# Editing a minibinder against a DUF6511 domain-containing protein

Our target is a DUF6511 domain-containing protein from Phyllobacteriaceae.

Target sequence: MRAAITRFNDAVCACCGRTATGFGYAPKAGQPIAWVCDDEGCLQVAKNSYALKQDEFTRCESRAAGRGGEEGGAFLDSIGETDLAKLTPDQWFEFCRRIVAGYRKGLIDELQNEAPF

Starting binder: MSEDEFVLAFRVALTVLSRRLRRSGSASLRRALRSLEVNWERTYREGNVSERTFRRERAEIRAVLQ

This is the structural model for those sequences.
């Protein structure tokens, strides 16, 4: 998976991909800022996201995408439907919500395990 | 849901289906990718994503289906 998150973009949270809210982390003035959303989990792991090389971050995203896919699949199982074309608009929105929630949780968990020490 | 969240969900779904298609190449997986495109078009038609974002992500599905 190509990384969906641009970590030094003031519109995008570097930790979960949600819209950033104007908070950020940089190790010192003049360095690019890892912008974050208002989720406490994202604020707590912003330094870890900053410290990762791009290829390391992309691997974290890829594992998080797997977690998102598991949540989306669990939703499809819960309604007994495997054909995306048959989803109602409400079911499509819930499928997307489950994928996003699983991805965000998975990425925060990955970043919590990437302490800079 | 915001535009960024729809894009994220779409990219996750495309990635999962694309990996499975490469391993098996089945007609059912190709049908699932076409169904993903249909739902993406509905998302655009309902005003949830911009035309630029819609066209960009649709091109990604079509590239996988080639």
């Amino acid at each position: 998976m190509r990384a969906a998150i641009t970590r030094f973009n003031d519109a995008v949270c570097a930790c979960c991909g949600r819209t950033a809210t104007g908070f950020g982390y940089a190790p010192k003035a003049g360095q690019p800022i890892a912008w974050v959303c208002d989720d406490e989990g994202c604020l707590q792991v912003a330094k870890n996201s900053y410290a990762l090389k791009q290829d390391e971050f992309t691997r974290c995203e890829s594992r998080a995408a797997g977690r998102g896919g598991e949540e989306g699949g669990a939703f499809l199982d819960s309604i007994g439907e495997t054909d995306l074309a048959k989803l109602t608009p409400d079911q499509w929105f819930e499928f997307c919500r489950r994928i996003v929630a699983g991805y965000r949780k998975g990425l925060i968990d990955e970043l919590q395990n990437e302490a800079p020490f | 849901m915001s535009e960024d969240e729809f894009v994220l969900a779409f990219r996750v779904a495309l990635t999962v289906l694309s990996r499975r298609l490469r391993r098996s190449g089945s007609a059912s997986l190709r049908r699932a990718l076409r169904s993903l495109e249909v739902n993406w078009e509905r998302t655009y038609r309902e005003g949830n994503v911009s035309e630029r974002t819609f066209r960009r992500e649709r091109a990604e599905i079509r590239a996988v289906l080639q």

Every structure and outcome here is a computer prediction, and none is measured.

## Step 1: Positions 1 and 6

We begin with M to K at position 1 and F to L at position 6, and the modelled interface deteriorates. Beforehand, binder M1 rests against target C96 and R97, and binder F6, in the first helix, against target F93. Afterward, the binder cannot be placed reliably. Lysine may sit poorly beside the target's positive R97, but we cannot separate the edits. We keep the starting design.

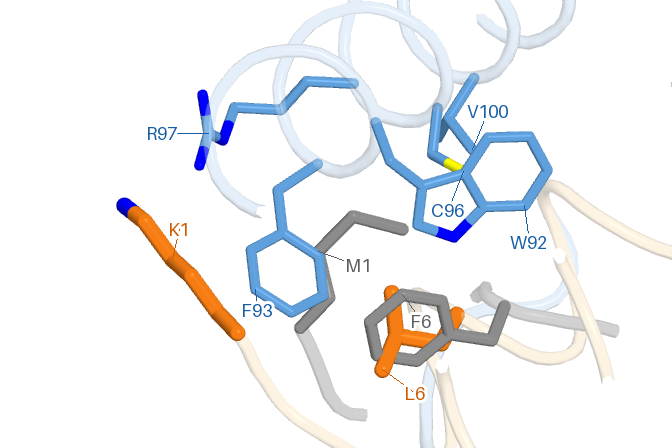
M to K at position 1 and F to L at position 6 near target F93, C96 and R97, with old side chains gray, new ones orange and target residues blue. These views use one predicted model apiece and draw its polar contacts as dashes; the text follows the consensus of the predictions, so the two can differ.

## Step 2: Position 11

R to D at position 11 is predicted to be neutral. In the first helix, binder R11 lies near another positive charge, target R2. Aspartate removes that pairing but only grazes R2, and binder E60 loses its salt bridge to the same arginine. Perhaps the effects cancel. We leave the edit behind.

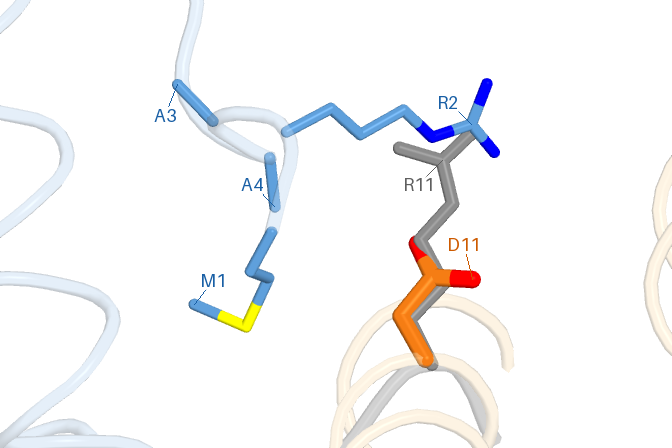
R to D at position 11, beside target M1, R2, A3 and A4.

## Step 3: Positions 46 and 62

Next come E to F at position 46 and R to Q at position 62, and the calculation favors them. In the second helix, binder E46 hardly reaches target F93, whereas phenylalanine lies against both target P89 and F93. Binder F6 also gains contact with target C96, and binder N39 a backbone hydrogen bond to target W92. Position 62 makes no lasting contact either way, so covering the nonpolar patch is the likelier explanation, though unproven. We carry both edits forward.

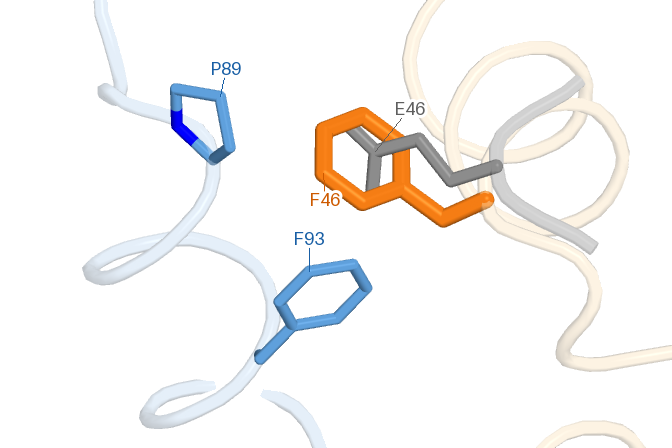
E to F at position 46, beside target P89 and F93.

## Step 4: Position 6

F to Q at position 6 is expected to hurt badly. The binder's ring nestles against target F93 and C96; with glutamine, no dependable pose emerges. This single edit suggests that the patch needs a hydrophobic partner, and we discard it.

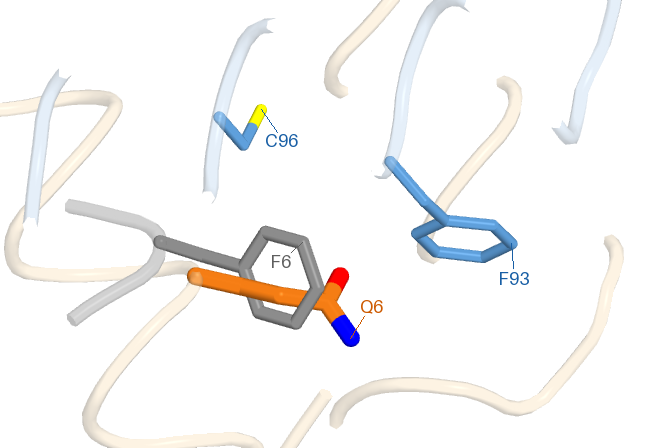
F to Q at position 6, beside target F93 and C96.

## Step 5: Positions 9 and 46

Now take A to V at position 9 with F to I at position 46. The modelled interface deteriorates sharply. Binder A9 fits against target C96 and I99, and binder F46 covers target P89 and F93. Valine may crowd the first site, or isoleucine may fit the second poorly, but the new pose is too uncertain to tell. Neither stays.

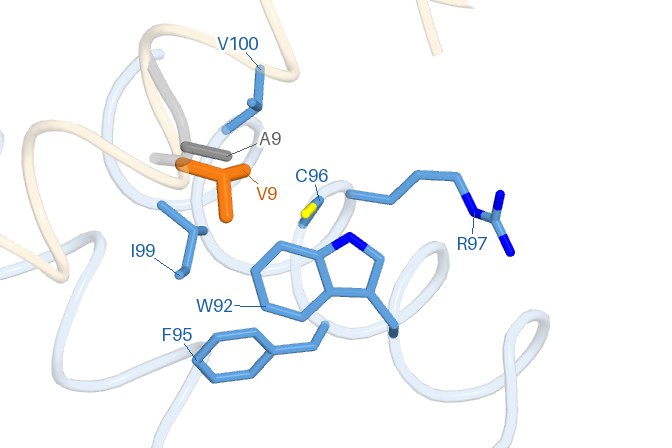
A to V at position 9, overlaid on the earlier design's pose, near target C96, I99 and V100.

## Step 6: Positions 15 and 16

T to P at position 15 and V to L at position 16 are predicted to be strongly deleterious together. Proline still meets target M1, as threonine does. Valine only brushes target G69, and leucine only brushes target A65 and G69. Meanwhile, binder L8 loses target V100. Proline lacks a backbone hydrogen bond donor and may distort the first helix. We drop both.

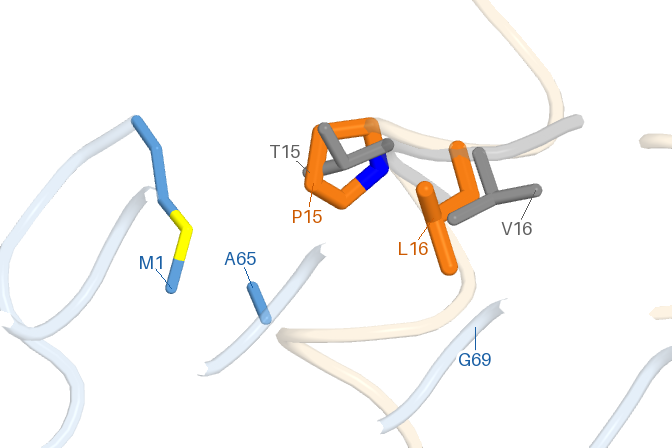
T to P at position 15 and V to L at position 16, near target M1, A65 and G69.

## Step 7: Positions 15, 43 and 57

Here we have T to M at position 15, T to F at position 43 and E to D at position 57, a combination the calculation strongly disfavors. In the best design so far, binder T15 touches target M1, binder T43 hydrogen-bonds to target W92, and binder E57 pairs with target R2. The variant has no trustworthy pose. Phenylalanine cannot supply threonine's hydrogen bond, which is one possible cause. We keep none.

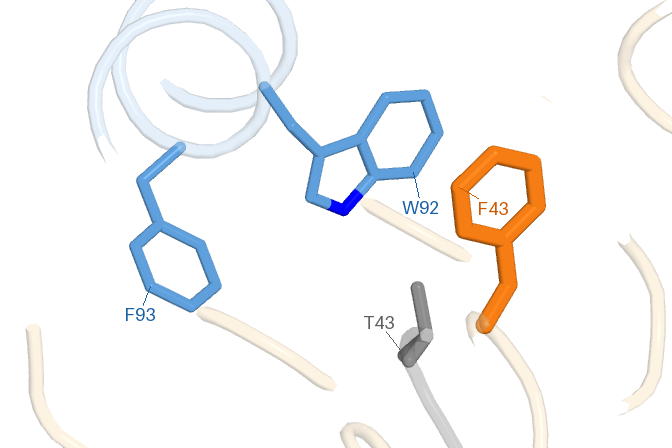
T to F at position 43, beside target W92 and F93.

## Step 8: Position 48

N to H at position 48 is predicted to boost binding. In this binder loop, asparagine skims target F93, while histidine settles against it, plausibly because a ring offers a broader surface. Binder R19 also gains a hydrogen bond to the backbone of target S62. This becomes the best design so far.

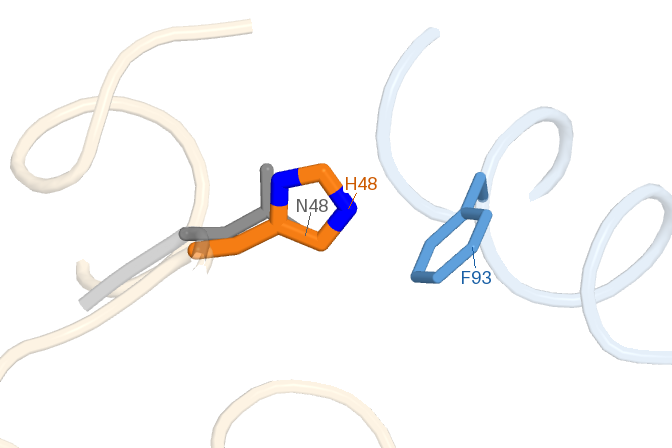
N to H at position 48, beside target F93.

## Step 9: Positions 5 and 8

With E to I at position 5 and L to M at position 8, predicted binding diminishes greatly. In the first helix, binder E5 forms a salt bridge with target R104, and binder L8 leans on target V100 and Y103. The variant's placement is uncertain; losing the charge, changing the hydrophobic shape or both could be responsible. We set it aside.

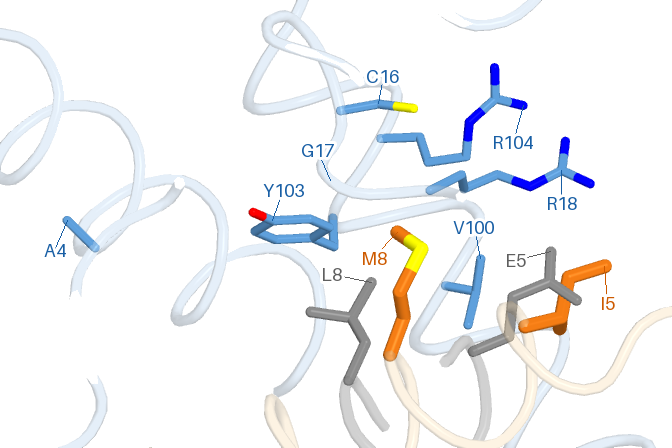
E to I at position 5 and L to M at position 8, near target V100, Y103 and R104.

## Step 10: Positions 35 and 39

In the second helix, S to L at position 35 and N to R at position 39 are expected to hurt considerably. Binder S35 sits against target L84 and A85, which leucine only grazes. Like asparagine, arginine contacts target W92 and bonds to the backbone of target L84; it adds target L87 but loses the hydrogen bond to W92. Despite some gains elsewhere, binder R42 loses target L87 and P89, and binder F6 loses target C96. The larger side chains may shift the binder. We keep neither.

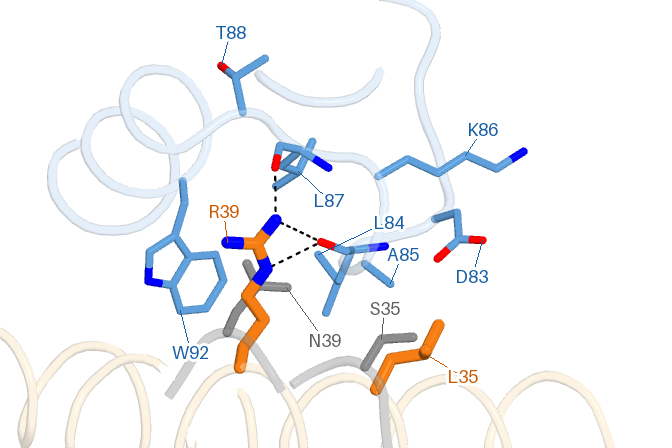
S to L at position 35 and N to R at position 39, near target L84, A85, L87 and W92.

## Step 11: Positions 6, 12 and 39

Now consider F to L at position 6, V to T at position 12 and N to Q at position 39. The modelled interface improves. Leucine preserves contact with target F93 and C96, hinting that lysine is the problem in step 1, although the background differs. Threonine retains target A65, G68 and I99 while giving up Y103.

Glutamine stays against target W92, without the hydrogen bond, and bonds to the target backbone at both L84 and L87, perhaps thanks to its longer reach. Nearby, binder S35, L36 and V38 gain contacts with target D83, L84 and A85, respectively, though binder F46 loses target P89 and F93. We cannot credit any one edit, and all three go forward.

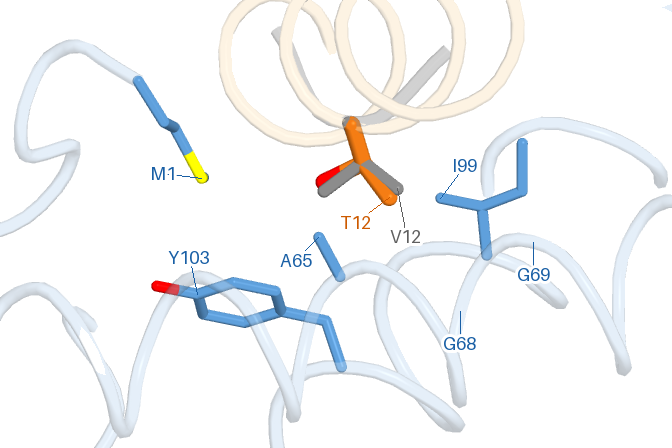
V to T at position 12, near target A65, G68, I99 and Y103.

## Step 12: Position 57

E to L at position 57 is disfavored by the calculation. Neither side chain steadily touches the target from the third helix, so local contacts don't explain this. Farther away, binder E5 trades its salt bridge with target R104 for contact with target R18, which may matter. We retain glutamate.

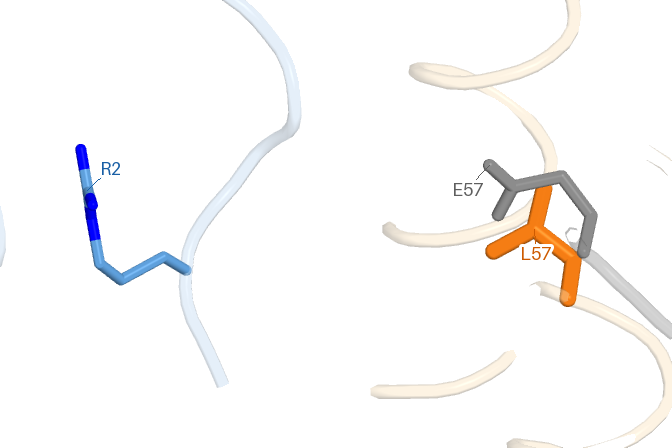
E to L at position 57, with target R2.

## Step 13: Positions 5, 12 and 60

Together, E to R at position 5, T to S at position 12 and E to Q at position 60 are predicted to be highly deleterious. No reliable pose remains. Arginine may repel target R104, which glutamate attracts, and serine offers less surface to target A65, G68 and I99. Binder E60 has no stable contact to lose. The best design so far stands.

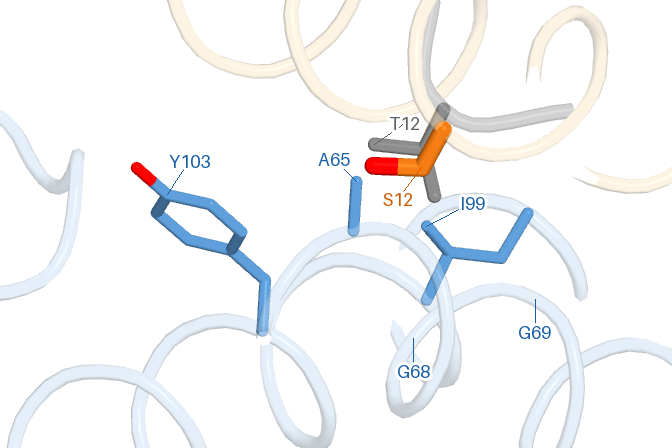
T to S at position 12, near target A65, G68 and I99.

## Step 14: Positions 5 and 36

We turn to E to S at position 5 and L to Y at position 36, which are predicted to diminish binding steeply. Serine cannot form the salt bridge to target R104, and tyrosine may be too bulky where leucine meets target L84 and W92. Without a credible new pose, the cause stays open. We discard both.

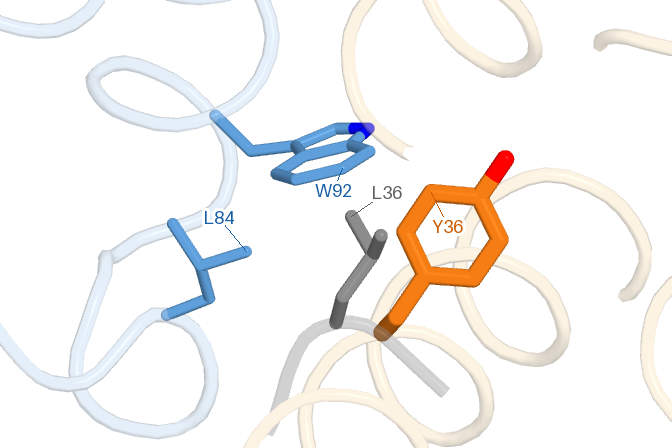
L to Y at position 36, beside target L84 and W92.

## Step 15: Positions 5, 6 and 36

With E to L at position 5, L to A at position 6 and L to P at position 36, the modelled interface deteriorates severely. The binder finds no convincing placement. We remove the charge facing target R104, shrink the side chain on target F93 and C96, and risk bending the second helix beside target L84 and W92. Any could contribute, and none is kept.

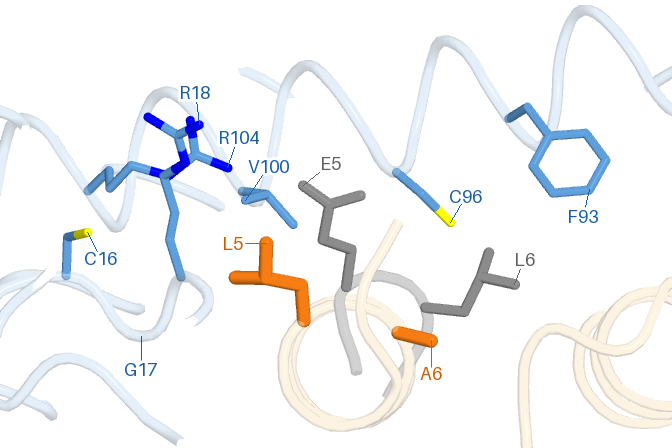
E to L at position 5 and L to A at position 6, near target F93, C96 and R104.

## Step 16: Positions 5, 39 and 60

E to R at position 5, Q to Y at position 39 and E to F at position 60 are heavily disfavored as a set. The pose is unresolved. Arginine may again repel target R104, and tyrosine may not reproduce glutamine's bonds to the target backbone at L84 and L87. Binder E60 has no steady target partner beforehand. We drop all three.

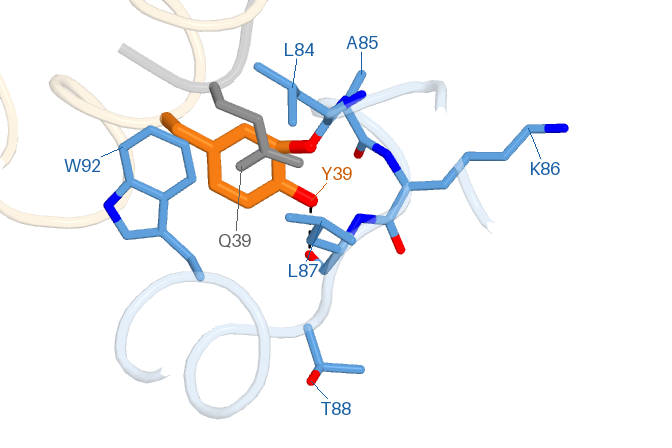
Q to Y at position 39, near target L84, L87 and W92.

## What the predictions favor

The best design overall combines steps 3, 8 and 11, and its confidently modelled interface is greatly improved over the start.

Final binder: MSEDELVLAFRTALTVLSRRLRRSGSASLRRALRSLEVQWERTYRFGHVSERTFRRERAEIQAVLQ

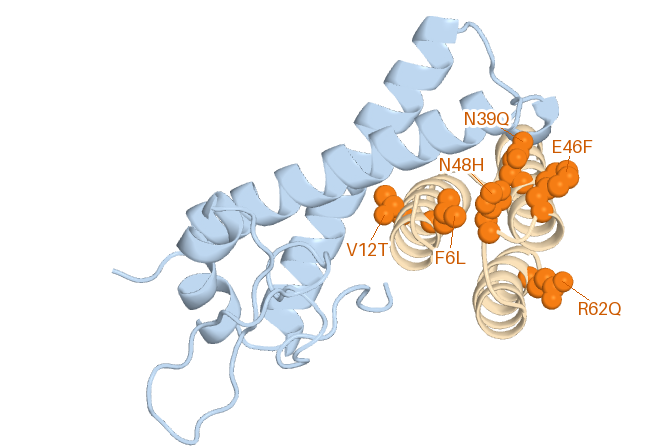
The final complex, with the target pale blue, the binder pale orange and side chains that differ from the start as orange spheres.

So what does this target want? On the binder's first helix, the predictions favor a hydrophobic residue at position 6 against target F93 and C96. They also appear to favor glutamate at 5 facing target R104, leucine at 8 on target V100 and Y103, and a small alanine at 9 and branched threonine or valine at 12 beside target I99.

On the second helix, the favored design offers a small serine at 35, leucine at 36 and hydrogen-bonding glutamine at 39 to the target loop from D83 to L87. Binder L36, Q39 and T43 engage target W92, and a histidine ring at binder position 48 is expected to help against target F93.

The predictions argue against glutamine at binder position 6 and leucine at 57. More tentatively, because these edits come in groups, they argue against losing the negative charge at 5, adding bulk at 9, 35, 36 or 43, and putting proline into either contacting helix.